Student: The target is a YbhB/YbcL family Raf kinase inhibitor-like protein from Actinoallomurus: MTLRSSAFDDHAEIPKEYSHEAGDVSPPLRWSGVPDRAVELVLRCEDPDAPVGTFVHWLLAGVPPESEGVAAGDPPTGSVPGRNDYGRPGYGGPHPPPGDRPHRYVFRLLALSEPSGMTTGFSAGDLDEAVEDRVLAAGTLVGVYGR

The starting minibinder is: GFEDLSPRDREYYGALAEKLAKRFARRRGRRRVSKEELEEAFRRLIGMPRLPEYFKDKLRFLLEEINR

Backbone model:
Amino acid sequence: MTLRSSAFDDHAEIPKEYSHEAGDVSPPLRWSGVPDRAVELVLRCEDPDAPVGTFVHWLLAGVPPESEGVAAGDPPTGSVPGRNDYGRPGYGGPHPPPGDRPHRYVFRLLALSEPSGMTTGFSAGDLDEAVEDRVLAAGTLVGVYGR
Amino acid sequence: GFEDLSPRDREYYGALAEKLAKRFARRRGRRRVSKEELEEAFRRLIGMPRLPEYFKDKLRFLLEEINR
């Protein structure tokens, strides 16, 4: 299963237009190779390099298994946003400390064998528990961003 | 300074402190973060050797706002 973006290559810089300072618009993503048995896709974006440990930028559940991507700022109809570490459902963009090394923003798509059961505002912990032993495949895309 | 602290900076720095404060509250068996735990989180961040001084200055400013 493959996860990519039309806006940046794997391990390349995320354009500033998808940053926190530019307004928290989610980047465009595309994916392929979703297993036939998948009943749900889950997408997450996390910064493992943040000062207080992994910072959750985006949690999205209820993504249709037949879908092929999301447009910038336009999550799939019927998808379910989780609470990011800014305290809001949906996407919050990169805002690494200026002068710090560029941070990694790890986008991960998971194909699930069973429904996650997530409702709007779910936490990263809720998602971790819900996906345990249900992941059929995963795709990873890493963007970098520095200030 | 204060004039350099954008709304976006406030949101992110506040989120870092809140994330750390939630850890302190959880260790004490609480679900809600107290003012004291949020203050403790800011002080812990300010004490991190990794963070540059101008970043710590913004955290000190936010800590003062909590105490107003």

Tutor: Every structure and outcome we discuss comes from computation, with nothing measured in an experiment.

Student: The first mutant has R8L and E11H, both in binder helix 1. R8 hydrogen-bonds to target H20, rests against E21 and forms a salt bridge with D24. Binder E11 touches target H20 and Y86 and pairs with R88. How does its affinity compare with the starting design, our parent sequence?

Tutor: It is predicted to fall short. L8 still touches target H20 and E21, and H11 hydrogen-bonds to the backbone of Y86, but the salt bridges disappear. Losing charge pairing may be the cost, though the swaps cannot be judged separately here.

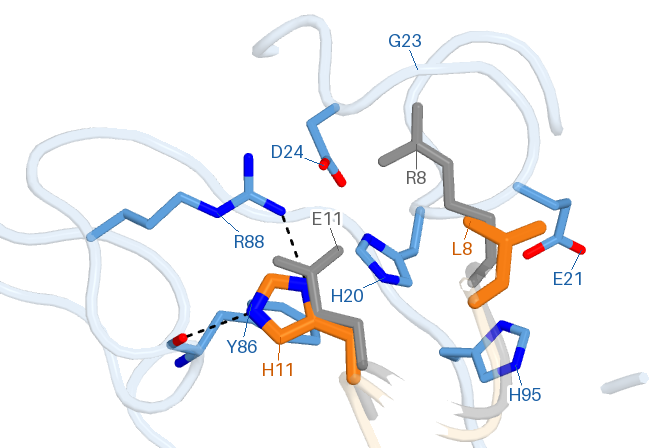
R8L and E11H near target H20, E21, D24, Y86 and R88, with old side chains gray, new ones orange and target residues blue. Each close-up shows one of several predicted models, with close polar atoms joined by dashes; the text goes by what most predictions agree on, which may be fewer bonds.

Student: Next are E37D in helix 2 and I66L in helix 3, where neither original residue keeps contact with the target. True or false: this mutant binds less tightly than the parent sequence.

Tutor: False; it is predicted to bind more tightly, so both swaps are carried forward. Neither new residue contacts the target. Elsewhere, binder L16 and M48 meet target V52 while L45 leaves it, but such shifts give no clear explanation.

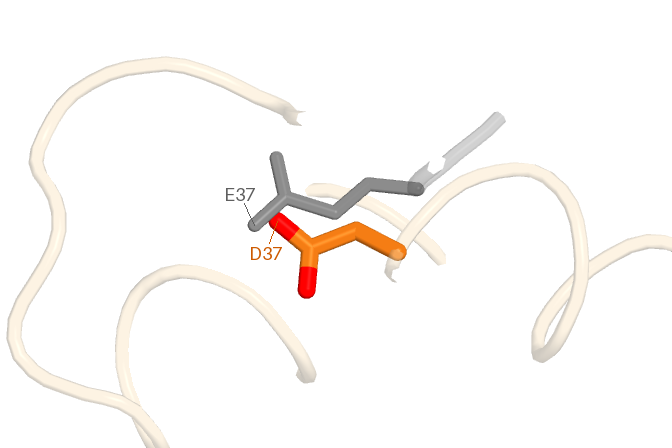
E37D, with no target residue close enough to draw.

Student: E36K reverses a charge in helix 2, also away from the target. My claim is that mutant and parent bind about equally. True or false?

Tutor: True, about equally in the prediction, so the parent stays. K36 makes no lasting contact either, which probably explains why its charge matters little.

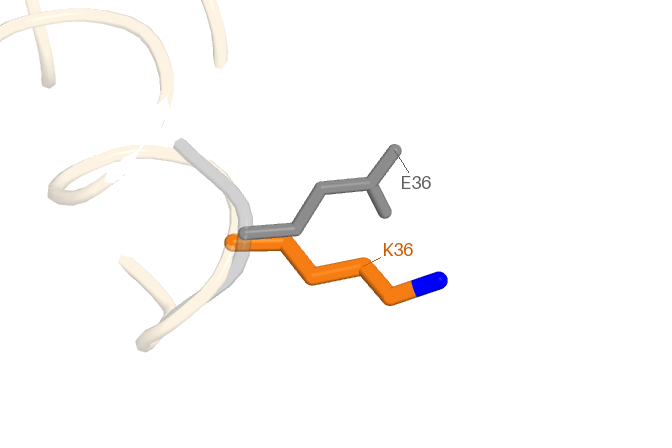
E36K, with no target residue in range.

Student: Binder D9, in helix 1, hydrogen-bonds to target H95 and forms a salt bridge with R147. Does D9Y favour or disfavour binding?

Tutor: It strongly disfavours predicted binding. The tyrosine lies against the same target residues, but without the hydrogen bond or salt bridge. A neutral ring seems a poor substitute for a small carboxylate beside histidine and positively charged arginine.

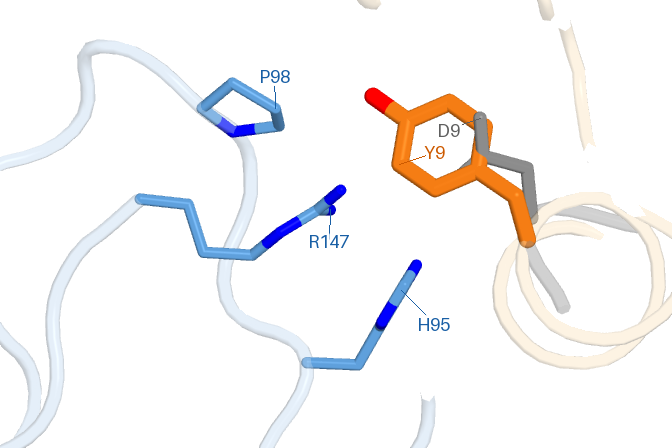
D9Y beside target H95, P98 and R147.

Student: Binder Y54, in helix 3, only grazes target P98. After Y54E, does the binder attach better than before?

Tutor: No, it is expected to attach about as before, and the swap is not kept. E54 has no persistent target contact, so the ring's light touch apparently contributes little in this parent.

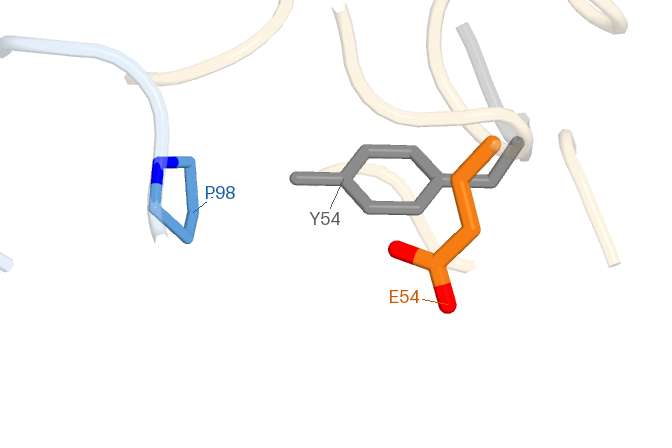
Y54E near target P98.

Student: E11D shortens the binder acid that hydrogen-bonds to target H20, touches Y86 and pairs with R88, while lying near the like-charged D24. How does this mutant compare in affinity?

Tutor: It matches the parent closely in the prediction, so E11 stays. D11 gives up target Y86 but retains the H20 hydrogen bond and R88 salt bridge. The charge may matter more here than the reach.

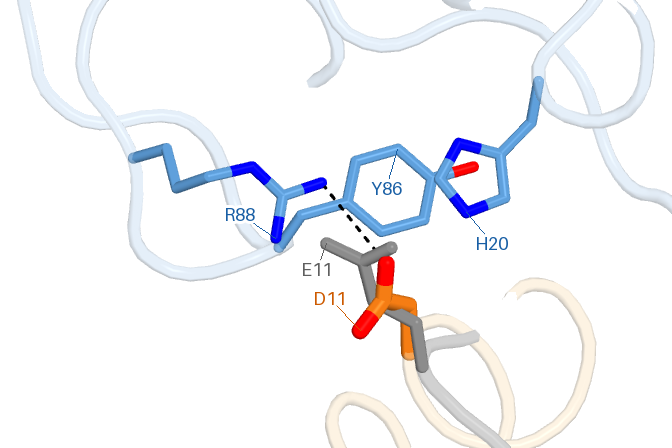
E11D among target H20, Y86 and R88.

Student: Now come E18M in helix 1, F42Y in helix 2, and F55Q and L59F in helix 3. None of these binder residues holds a target contact in the parent. True or false: the mutant binds less tightly.

Tutor: False; the computed binding is tighter, and this becomes the parent sequence. The new residues make no stable target contacts either. Binder A15 regains target Y86, while E11 loses its hydrogen bond to H20. The binder's own packing might improve, but the contacts do not explain the gain, and no single swap can be credited.

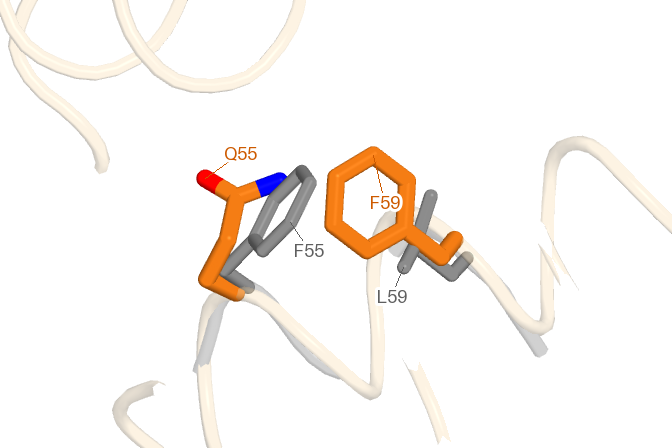
F55Q and L59F, with no target residue near enough to show.

Student: Consider E11R with A15E in helix 1. Binder E11 pairs with target R88, and A15 nestles against target F55 and Y86. I claim the mutant binds about as well as the parent. True or false?

Tutor: False; it is predicted to bind far worse, and the binder cannot be placed reliably on the target. R11 would put a positive charge beside target R88, while E15 would push a larger, charged group against aromatic rings. Either could be responsible.

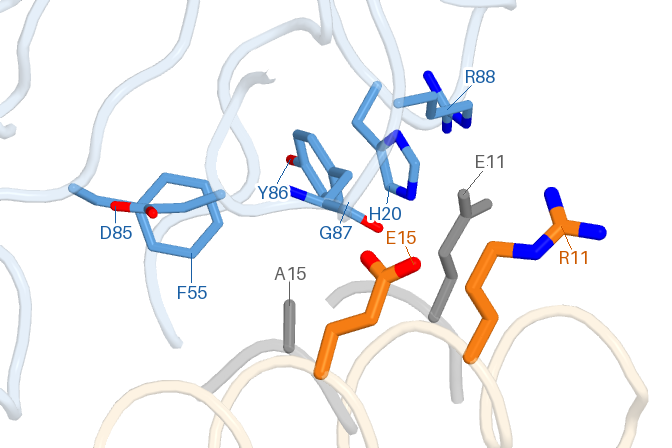
E11R and A15E laid onto the earlier design's pose, near target H20, F55, Y86 and R88.

Student: Binder F24, in helix 1, has no regular contact with the target. Does F24I favour or disfavour binding?

Tutor: Neither, according to the prediction, and F24 remains. Isoleucine also stays off the target, and it plausibly preserves enough hydrophobic character for the binder's own needs.

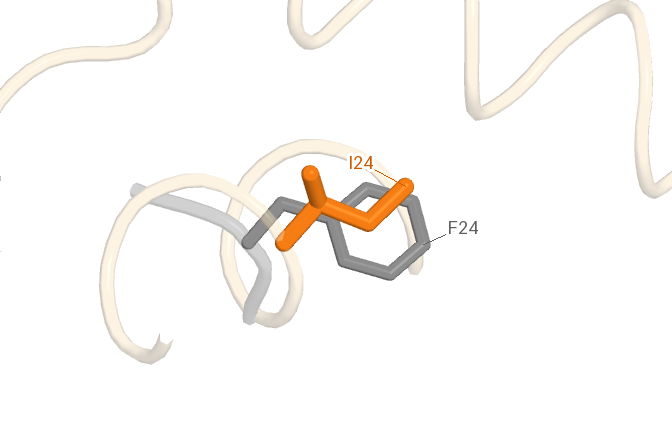
F24I, with no target residue close enough to appear.

Student: R8K and D9E both preserve charge. Binder R8 engages target H20, E21 and D24, while D9 holds H95 and R147. Does the binder attach better afterwards?

Tutor: No, it is predicted to attach far less well. K8 reproduces the arginine's contacts, but E9 merely brushes target H95 and loses the salt bridge to R147. Binder M48 and R50 also lose contacts. Suspicion falls on position 9, where an extra methylene may misplace the carboxylate, although this mutant does not isolate it.

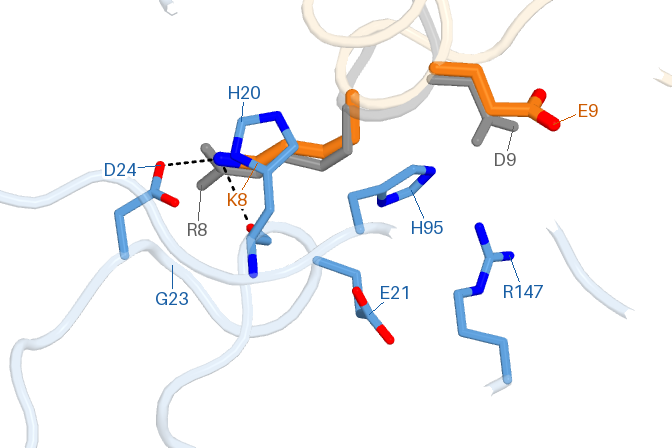
R8K and D9E with target H20, E21, D24, H95 and R147.

Student: What about R8N with D9Y, replacing the binder residues that form salt bridges with target D24 and R147? How does the affinity compare?

Tutor: The modelled affinity falls far short of the parent's. N8 touches only target H20. Y9 lies against H95, P98 and R147 and even hydrogen-bonds to R147, yet offers no negative charge. Since D9Y alone causes a large predicted loss in an earlier parent, it is the likelier cause.

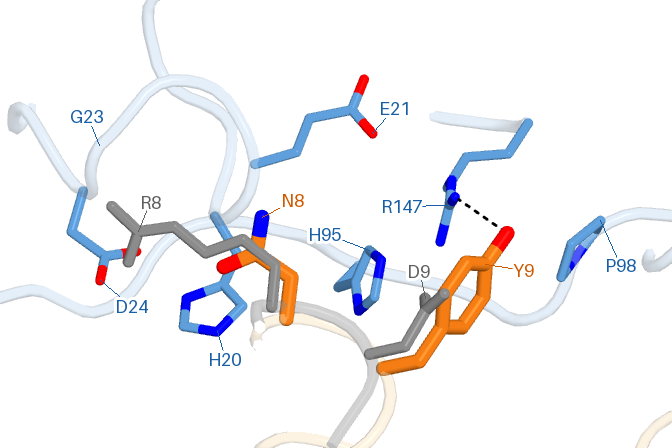
R8N and D9Y near target H20, D24, H95, P98 and R147.

Student: The next mutant has A15Y and R50M. Binder A15 sits against target F55 and Y86. R50, in a binder loop, pairs with target D100 and hydrogen-bonds to H103 and the D49 backbone. True or false: it binds less tightly.

Tutor: True, far less tightly by prediction, with no trustworthy bound arrangement. Tyrosine may be too bulky for the alanine's niche, and methionine cannot reproduce arginine's polar interactions. Both mutants that enlarge A15 fare badly, but each carries another swap, so crowding remains an inference.

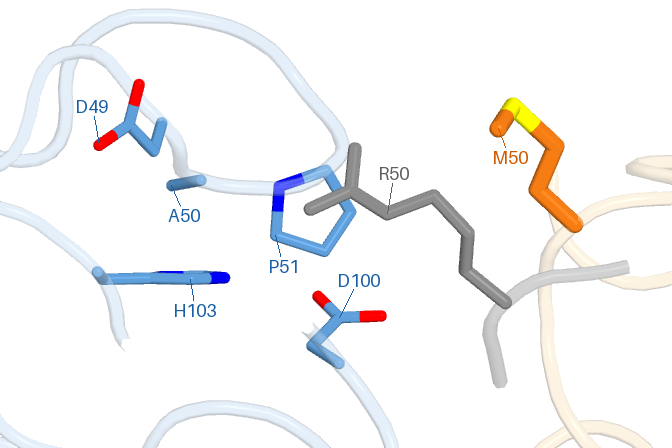
R50M laid onto the earlier design's pose, near target D49, P51, D100 and H103.

Student: R8E reverses the binder charge paired with target D24, and L51M changes a loop residue resting on target P51. I claim this mutant and the parent bind about equally. True or false?

Tutor: True, the predictions are about equal, and neither swap is kept. E8 still touches target H20 and E21 without the hydrogen bonds or salt bridge, and M51 loses contact. Binder Y12 and Y54 reach target P97, which may compensate. R8 looks less important than its contacts suggest.

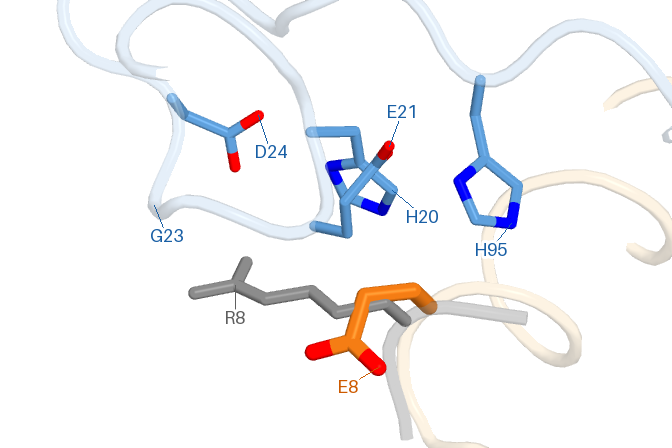
R8E beside target H20, E21 and D24.

Student: P52, in the same binder loop, makes only glancing contact with target P98. Does P52N favour or disfavour binding?

Tutor: It favours predicted binding and enters the parent sequence. N52 hydrogen-bonds to the backbone of target P98, as proline, with no donor group, cannot. Binder Y54 and Q55 settle against target P98 and P97, and R23 reaches V52, although M48 and R50 lose contacts. The new bond and a resettled loop probably account for the gain.

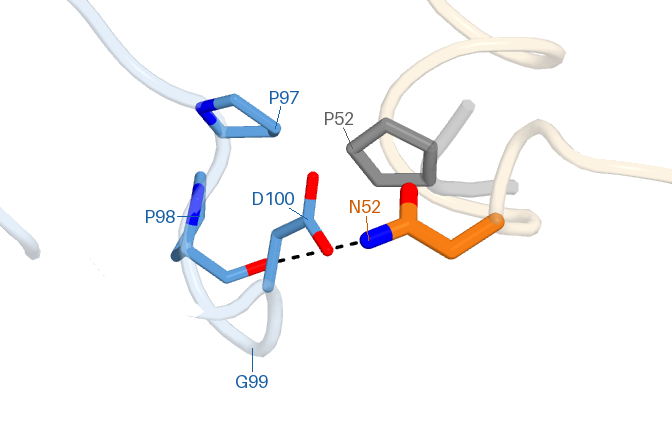
P52N with the old binder laid onto the new pose, beside target P97, P98, G99 and D100.

Student: Now take R8N alone, replacing the arginine that hydrogen-bonds to target H20 and pairs with D24. Does the binder attach better?

Tutor: No, about as before in the prediction, so R8 stays. N8 simply rests against target H20 and E21, suggesting that the arginine's polar bonds are dispensable. That strengthens the case against D9Y in the R8N double mutant. It also hints that the first mutant suffers from E11H, though leucine at position 8 is never tested alone.

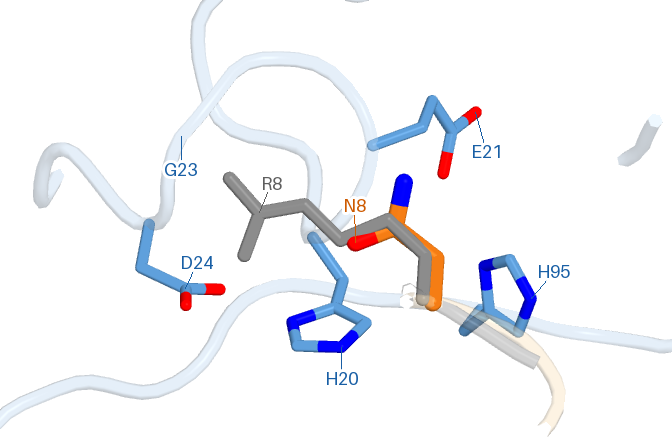
R8N near target H20, E21 and D24.

Student: How does L51M on its own compare in affinity, given that binder L51 leans on target P51?

Tutor: It is expected to match the parent closely and is not carried forward. This time M51 keeps the contact with target P51. Either flexible methionine or branched leucine seems adequate beside that nonpolar ring.

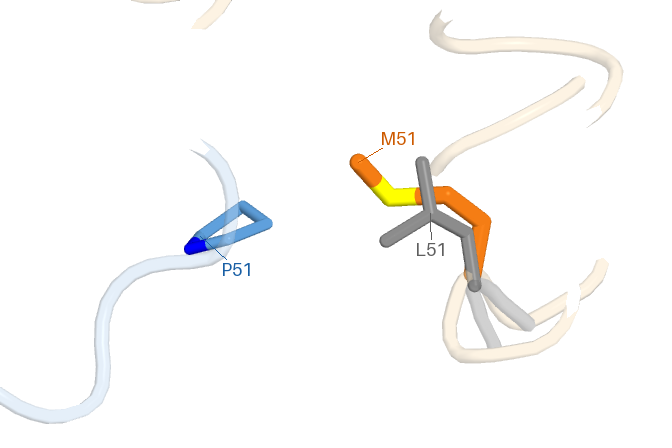
L51M against target P51.

Student: Y42F and N52P restore starting residues. Binder Y42 is off the interface, while N52 hydrogen-bonds to the target's P98 backbone. True or false: this mutant binds less tightly.

Tutor: True, it is predicted to bind less tightly, so the parent stands. Neither restored residue holds a target contact, and binder R23 leaves target V52. Binder Y54 gains a hydrogen bond to the P98 backbone, apparently without making up the loss. This fits the benefit of P52N alone, though Y42F may contribute.

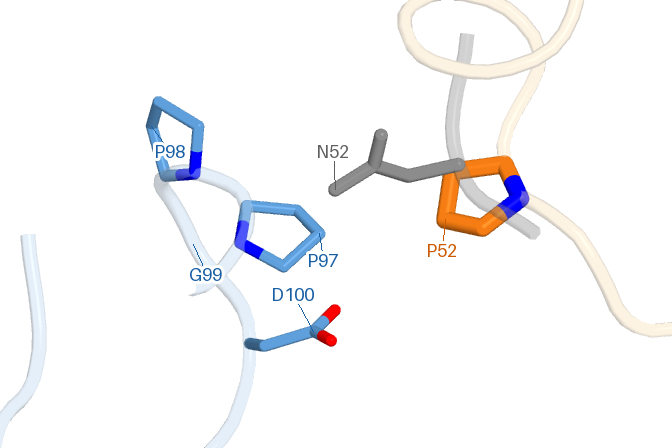
N52P near target P97, P98, G99 and D100.

Student: Take E11D in the current parent, where binder E11 touches target H20 and Y86 and pairs with R88. I claim the two bind about equally. True or false?

Tutor: True, about equally as modelled, and E11 is retained. D11 again leaves target Y86, hydrogen-bonds to H20 and keeps the R88 salt bridge. Either acid appears to serve.

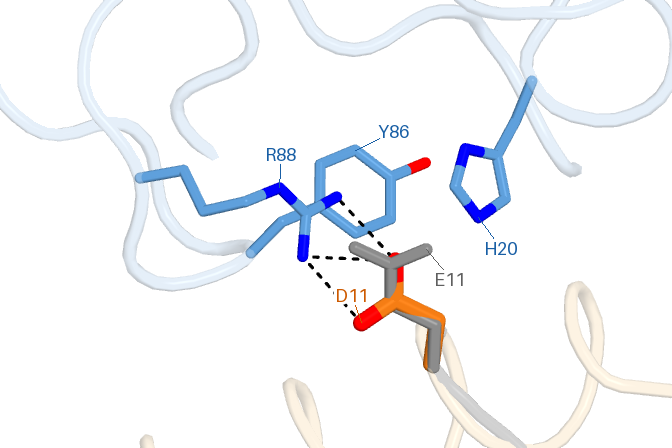
E11D beside target H20, Y86 and R88.

Student: Which design comes out best overall?

Tutor: The one carrying E18M, E37D, F42Y, P52N, F55Q, L59F and I66L. It is predicted to bind far better than the start, with a confidently modelled interface. Its sequence is: GFEDLSPRDREYYGALAMKLAKRFARRRGRRRVSKEDLEEAYRRLIGMPRLNEYQKDKFRFLLEELNR

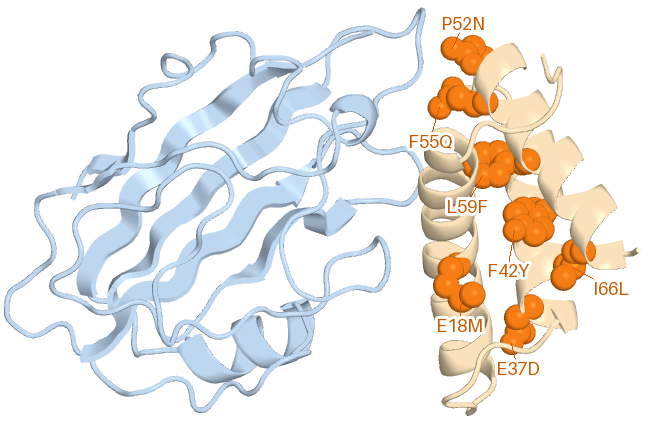
The final complex, with the target pale blue, the binder pale orange and side chains that differ from the start as orange spheres.

Student: So what does this target want from a binder?

Tutor: The predictions favour an interface carried mainly by binder helix 1. Position 9 wants aspartate, facing target H95 and R147. Position 11 accepts either acid opposite target R88, and position 15 probably needs to stay small against target F55 and Y86.

Along that helix, aromatic Y12 meets target F55, Y86 and H95, while hydrophobic L16 and L20 cover the patch around V52. Binder K19 pairs with target D85, and R23 hydrogen-bonds to the V52 backbone. These positions are never varied, so their roles rest on modelled contacts alone.

In the binder loop, the predictions favour asparagine at 52 for bonding to the target's P98 backbone, with leucine or methionine at 51. Positions 8 and 54 appear tolerant, and swaps away from the interface can help for reasons the contacts leave open.

The clearest thing to avoid is tyrosine at 9. With less certainty, because these swaps come paired with others, the predictions also argue against glutamate at 9, histidine or arginine at 11, bulk or charge at 15, and methionine in place of R50. At 52, they disfavour a return to proline.